# Minibinder substitutions against a DUF2591 protein

The target was a DUF2591 domain-containing protein from Enterobacteriaceae. Its site consisted of strands and adjoining loops, with hydrophobic side chains among charged ones.

Target sequence: MKNITAWDGEGLPPVGCECEYETKFDGWKPVRIELIKSEGIAFTWLSNSQAYNGLDCVGVQKAGSFRPIRSEADKKRDAAISAIDAACLLVRDASKTAEAIYDAIAAGDIPGIKIE

Starting minibinder, 66 residues: SFEEFARELAARLGIPPFTVDIARRMLDRPPGEVLAEAGPSPRDARNAARLLRVLRRIVEIEEARQ

Computed backbone of the complex, before any changes:
Amino acid sequence: MKNITAWDGEGLPPVGCECEYETKFDGWKPVRIELIKSEGIAFTWLSNSQAYNGLDCVGVQKAGSFRPIRSEADKKRDAAISAIDAACLLVRDASKTAEAIYDAIAAGDIPGIKIE
Amino acid sequence: SFEEFARELAARLGIPPFTVDIARRMLDRPPGEVLAEAGPSPRDARNAARLLRVLRRIVEIEEARQ
């Protein structure tokens, strides 16, 4: 879409841009910015779920809860980091953390990272 | 201004301009009553739920400004 406004993540997302908003319980969801005023930010959910569809708005204190849509490389990086975090949460002995990460990689549990 | 923000939202929802007091009175109604008055389709229910959500957001924003 040639009319999608690009945003680098600094300051407020420009009107018309597609970006992501951090929901309280369901992670980041795609939105299009419709209106920015000193009082609040209005946007349209780009997902079609019952909770995240159509017009919504937030107060300006939520301006930091918007981020640019991630590239495929960024998505892969974040998925790998999330899986590593999950492996670390299972560790009961802190001295075993490095082994737990290695074992998770060897088991194929960390997307995009492999042991040859 | 807040009034301009609310007016822009009303236009996008397809409803007449409203005040915060009107939004509060609508929100004081039981949500099931409002949803039951919506049209019969799932789309009508979603539109009613979205309207209530946005009205609640508007009241929250105004109260945060006080």
């Amino acid at each position: 879409m040639k009319n999608i406004t690009a945003w680098d993540g600094e300051g407020l997302p420009p009107v018309g841009c597609e970006c992501e908003y951090e929901t309280k319980f369901d992670g980041w969801k795609p939105v299009r910015i419709e209106l920015i005023k000193s009082e609040g930010i209005a946007f349209t959910w780009l997902s079609n779920s019952q909770a995240y569809n159509g017009l919504d708005c937030v107060g300006v204190q939520k301006a930091g809860s918007f981020r640019p849509i991630r590239s495929e490389a960024d998505k892969k990086r974040d998925a790998a980091i999330s899986a590593i975090d999950a492996a670390c949460l299972l560790v009961r002995d802190a001295s075993k953390t490095a082994e737990a990460i290695y074992d998770a990689i060897a088991a194929g549990d960390i997307p995009g990272i492999k042991i040859e | 201004s807040f009034e301009e923000f609310a007016r822009e939202l009303a236009a996008r929802l397809g409803i007449p301009p409203f005040t915060v007091d009107i939004a509060r009175r609508m929100l004081d109604r039981p949500p099931g009553e409002v949803l039951a008055e919506a049209g019969p389709s799932p789309r009508d229910a979603r539109n009613a739920a979205r309207l209530l959500r946005v009205l609640r957001r508007i009241v929250e924003i105004e109260e945060a400004r006080q």

Binder helices 1 and 4 lay against target residues including Leu35, Glu39, Leu55, Asp56 and Cys57. All structures and binding changes were computed, not measured in the lab. Each mutant was made from and compared with the running best, initially the starting design.

## R50H/R53Y

With R50H/R53Y, the binder was predicted to bind far worse. In helix 4, Arg50 had rested on target Gly54 and Leu55. Binder Arg53 had formed a salt bridge with target Asp56 and hydrogen bonds to the backbone of Ala51, Asn53 and Leu55. The mutant had no reliable pose. Aromatic rings probably could not reproduce that network, though neither substitution was isolated.

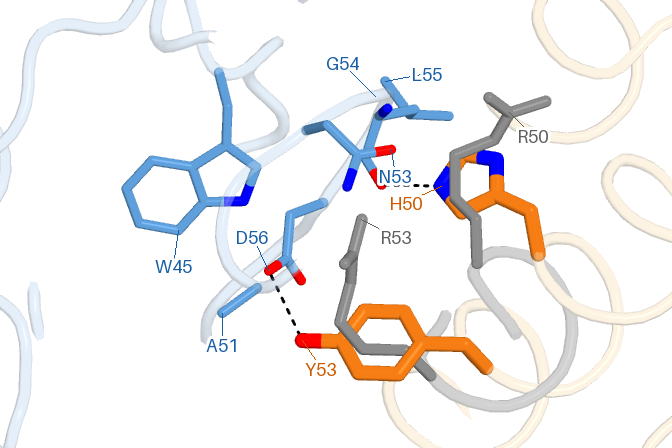
R50H/R53Y near target Asn53, Gly54, Leu55 and Asp56, with old side chains gray, new ones orange and target residues blue. Dashes in these pictures mark polar contacts in a single prediction; a bond that most other predictions lack is treated as absent in the text.

## E3L

Predicted affinity following E3L decreased sharply. Binder Glu3, in helix 1, had made no steady target contact, yet with leucine there the complex could not be modelled confidently. The contacts did not explain this.

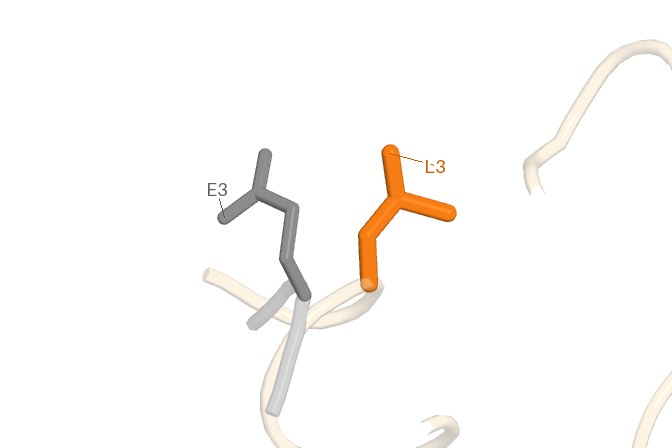
E3L, with no target residue close enough to draw.

## F5G/R53Q

The computed binding verdict for F5G/R53Q was much worse. Phe5 in helix 1 had covered target Leu35, Lys37, Gly40, Ile41, Ala42 and Cys57. Glycine removed that ring, while glutamine removed the charge that binder Arg53 had paired with target Asp56. Either loss could explain why no convincing pose emerged.

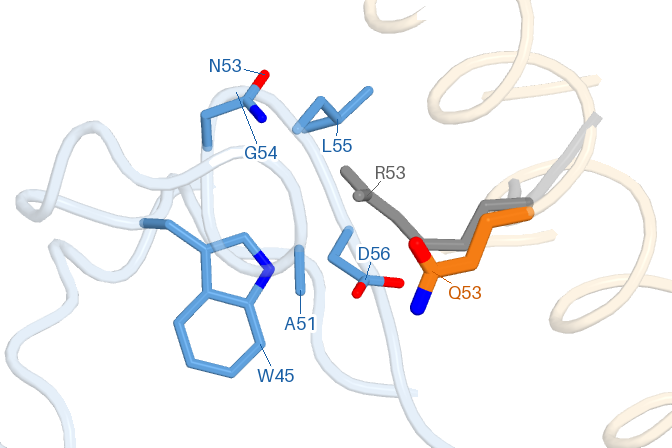
R53Q with target Ala51, Asn53, Leu55 and Asp56.

## F5G/L13I

Modelled binding, given F5G/L13I, dropped steeply. Helix 1 lost its Phe5 ring, and Leu13, which had touched target Leu55, became a β-branched residue. The binder's placement was uncertain. Lost packing or a less stable helix was a plausible cause, but the two substitutions could not be separated.

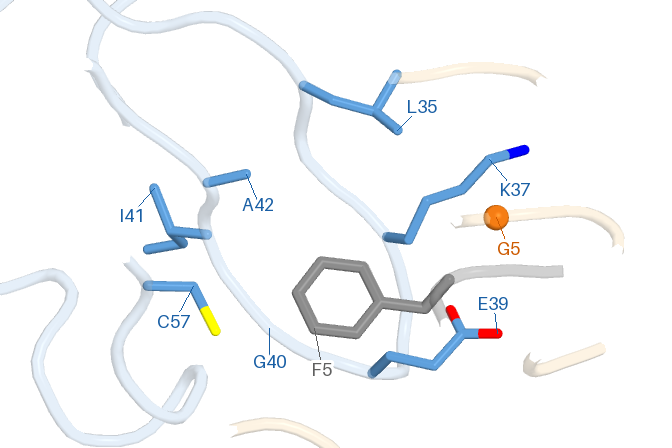
F5G with target Leu35, Lys37, Ala42 and Cys57.

## L13F/R57K

L13F/R57K rendered the binder far less potent in the prediction. Binder Leu13 had met target Leu55, while Arg57 in helix 4 had paired with target Asp56 and both touched Cys57 and hydrogen-bonded to its backbone. No dependable pose remained. Since lysine kept the charge, the bulkier phenylalanine was the likelier cause, though this pair alone could not show it.

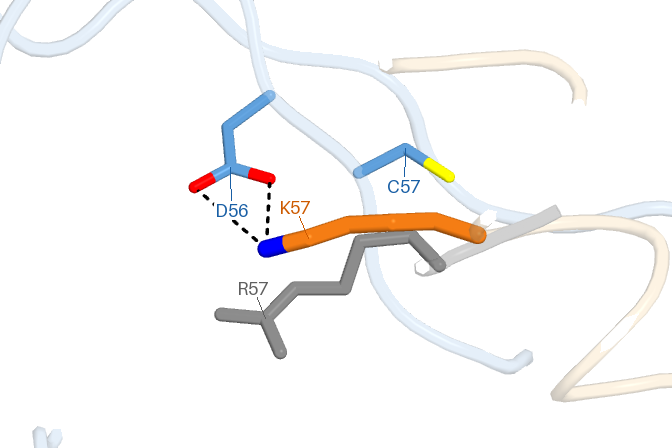
R57K beside target Asp56 and Cys57.

## F5D/L9V

With F5D/L9V, the binder was expected to bind much worse. Aspartate put a charge where binder Phe5 had covered a largely nonpolar patch. Valine shortened binder Leu9, which had reached target Leu55 and Cys57. Both could have weakened the hydrophobic face of helix 1, but the mutant's contacts could not be assigned.

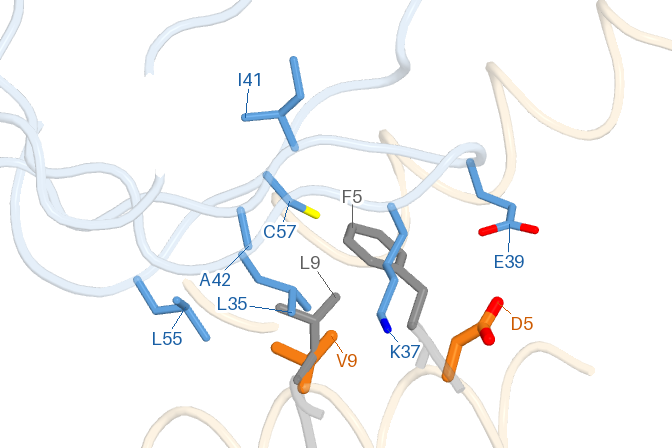
F5D/L9V with target Leu35, Ala42, Leu55 and Cys57.

## R50A

Relative to the running best, computed affinity decreased after R50A. Binder Arg50 had lain against target Gly54 and Leu55, whereas alanine made no lasting contact. The long arginine side chain therefore seemed to supply useful packing even without a salt bridge.

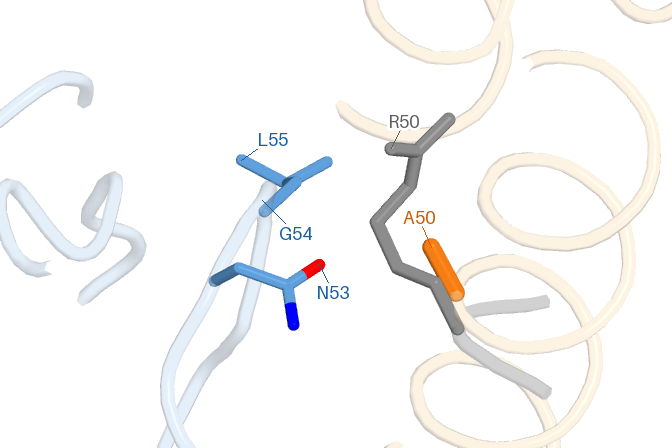
R50A near target Asn53, Gly54 and Leu55.

## L9Y

For L9Y, the verdict on predicted binding was far worse. Binder Leu9 had fitted against target Leu55 and Cys57, and the tyrosine mutant could not be placed reliably. A large ring with a polar hydroxyl probably suited this nonpolar spot poorly.

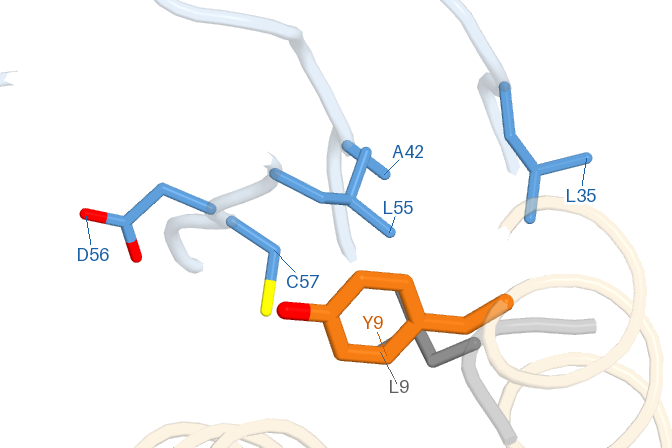
L9Y among target Leu35, Ala42, Leu55 and Cys57.

## S1A/R57N

Predicted binding dropped with S1A/R57N. At the binder's N-terminus, Ser1 had only grazed target Glu39, while Ala1 made a backbone hydrogen bond to it. Binder Asn57 kept the contacts with target Cys57 but replaced the Asp56 salt bridge with a hydrogen bond. Binder Phe2 also lost its packing on target Glu39, and binder Arg53 its bond to the target Leu55 backbone. The missing charge was a plausible, unisolated cause. The starting design remained the running best.

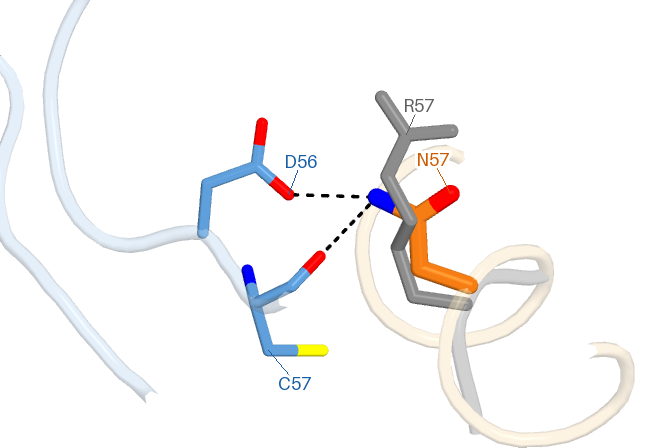
R57N beside target Asp56 and Cys57.

## A49L/R57K

A49L/R57K made the binder more potent in the model. In helix 4, Leu49 brushed target Gln50, where alanine had made no steady contact. Binder Lys57 preserved arginine's interactions with target Asp56 and Cys57. Nearby, binder Arg46 gained a hydrogen bond to target Asn48 and packing against Asn53, which may have helped. Both substitutions were carried forward.

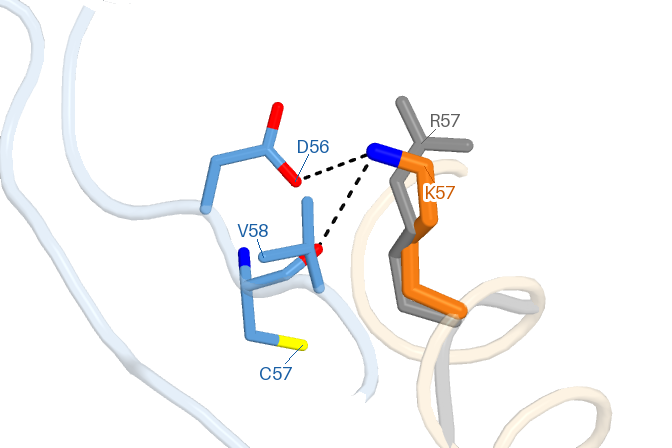
R57K with target Asp56, Cys57 and Val58.

## T19V

With T19V, the binder was predicted to bind better. Neither residue at this helix 2 position made steady target contact, so the effect was presumably indirect, perhaps through packing within the binder. Binder Glu8 gained a salt bridge to target Lys37, and binder Leu9 reached target Leu35 and Ala42. Meanwhile, binder Phe2 lost contact with target Glu39, and binder Phe5 with target Ile41. T19V was kept.

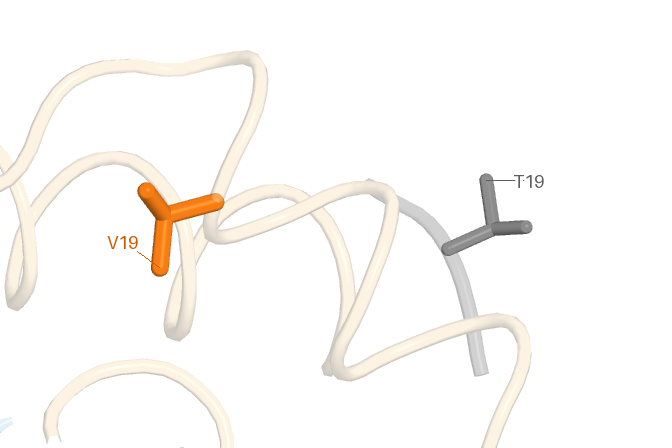
T19V, with no target residue near enough to show.

## E3L/I58L

Computed affinity increased following E3L/I58L. In helix 4, Ile58 had scarcely reached target Glu39 and Cys57, whereas leucine settled against both. Binder Phe2 regained packing on target Glu39, and binder Val54 left target Asp56. Binder position 3 still made no steady contact. A better fit at 58 was the natural inference, but I58L was not tested alone. Both were kept, although E3L had been harmful in the starting design.

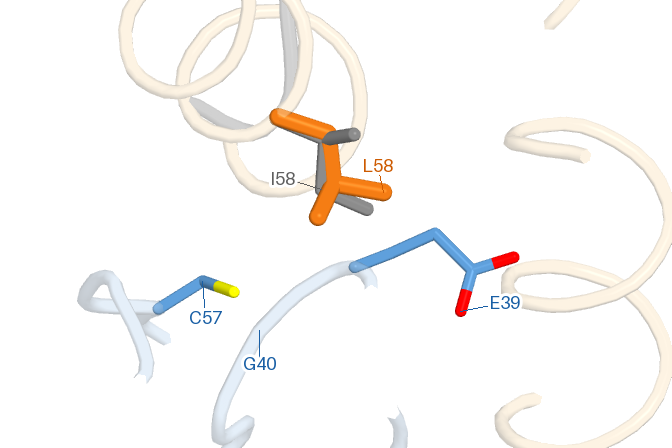
I58L with target Glu39, Gly40 and Cys57.

## V54I/K57R

The modelled binding verdict for V54I/K57R was roughly steady. In helix 4, Ile54 kept valine's contact with target Leu55 but traded Cys57 for Asp56. Binder Arg57 retained the salt bridge and added contact with target Cys57, which binder Leu58 lost. These exchanges apparently brought no net gain, and neither substitution was kept.

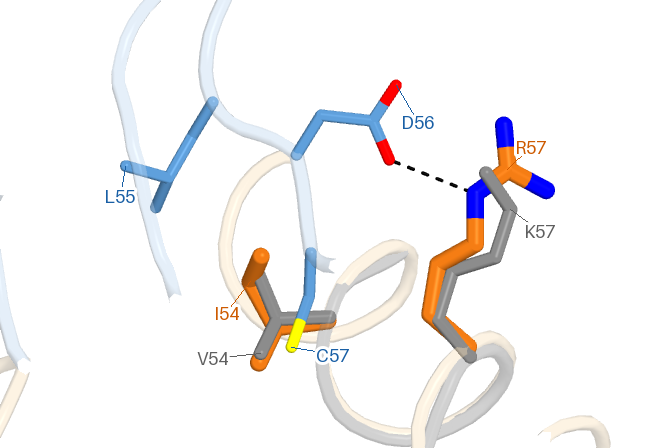
V54I/K57R with target Leu55, Asp56 and Cys57.

## K57R

Given K57R alone, predicted binding stayed about level. Both residues paired with target Asp56. Arginine added packing on target Cys57, and binder Val54 regained target Asp56, without evident benefit. Charge thus seemed to matter more than which basic residue supplied it. This also pointed to L13F and A49L as the influential partners of R57K earlier, albeit in another background. Lys57 stayed.

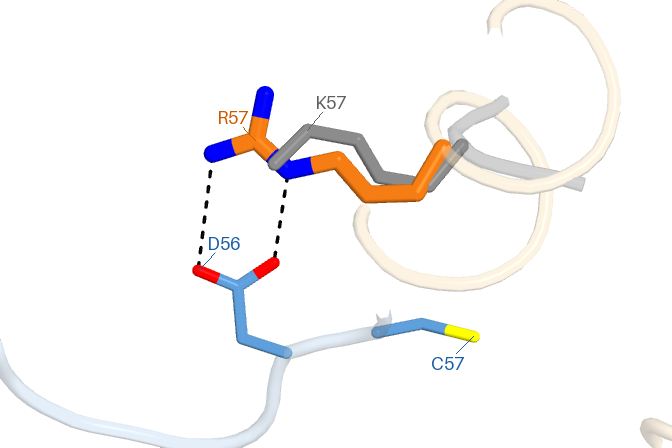
K57R beside target Asp56 and Cys57.

## L13A

L13A left the binder less potent by prediction. In the running best, Leu13 had touched target Glu34 and Leu55, and alanine was apparently too short to reach them. A new contact between binder Leu9 and target Glu34 did not compensate, and leucine was retained.

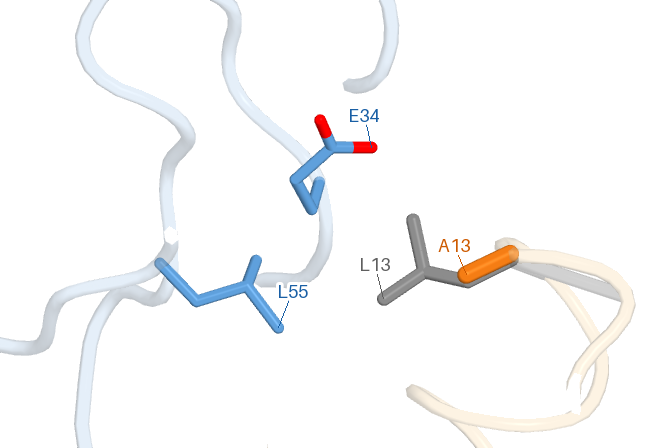
L13A with target Glu34 and Leu55.

## L13Y/K57S

With L13Y/K57S, the binder was expected to bind far worse. Tyrosine added bulk where binder Leu13 had met target Glu34 and Leu55, and serine removed the charge facing target Asp56. No trustworthy pose resulted, and either change could have been responsible. Neither was kept.

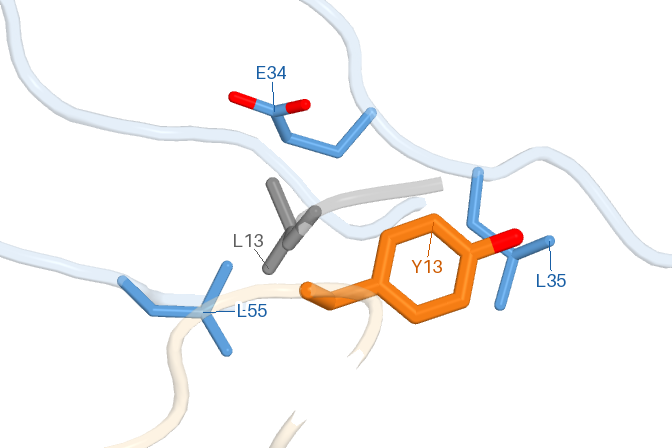
L13Y near target Glu34, Leu35 and Leu55.

## E3L/T19V/A49L/R57K/I58L

The best design overall carried these five substitutions. It had a confidently modelled interface and was predicted to bind far better than the start.

Final sequence: SFLEFARELAARLGIPPFVVDIARRMLDRPPGEVLAEAGPSPRDARNALRLLRVLRKLVEIEEARQ

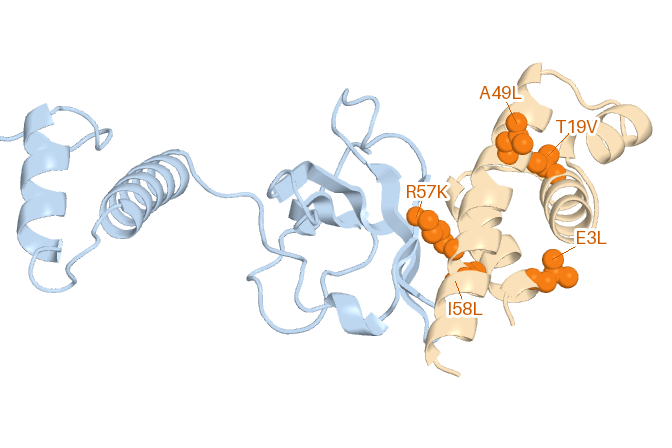
The final complex, with the target pale blue, the binder pale orange and side chains differing from the start as orange spheres.

## What the target wanted from a binder

On helix 1, the predictions favored a hydrophobic face of Phe5, Leu9 and Leu13 over target Leu35, Ala42 and Leu55. Alongside it, binder Glu8 and Arg12 formed salt bridges with target Lys37 and Glu34, respectively, though neither was varied.

On helix 4, they favored positive charge facing target Asp56, from Arg53 and either lysine or arginine at 57. Binder Arg50 supplied a long side chain against target Leu55, valine or isoleucine served at binder position 54, and binder Leu58 met target Glu39 and Cys57. Off the main interface, binder Val19 improved predicted binding, and Leu49 may have done so.

The predictions disfavored trimming binder positions 13 or 50 to alanine and placing tyrosine at 9. On the weaker evidence of paired substitutions, they also argued against replacing binder Phe5 or Arg53, putting an aromatic ring at 13, or removing the charge at 57.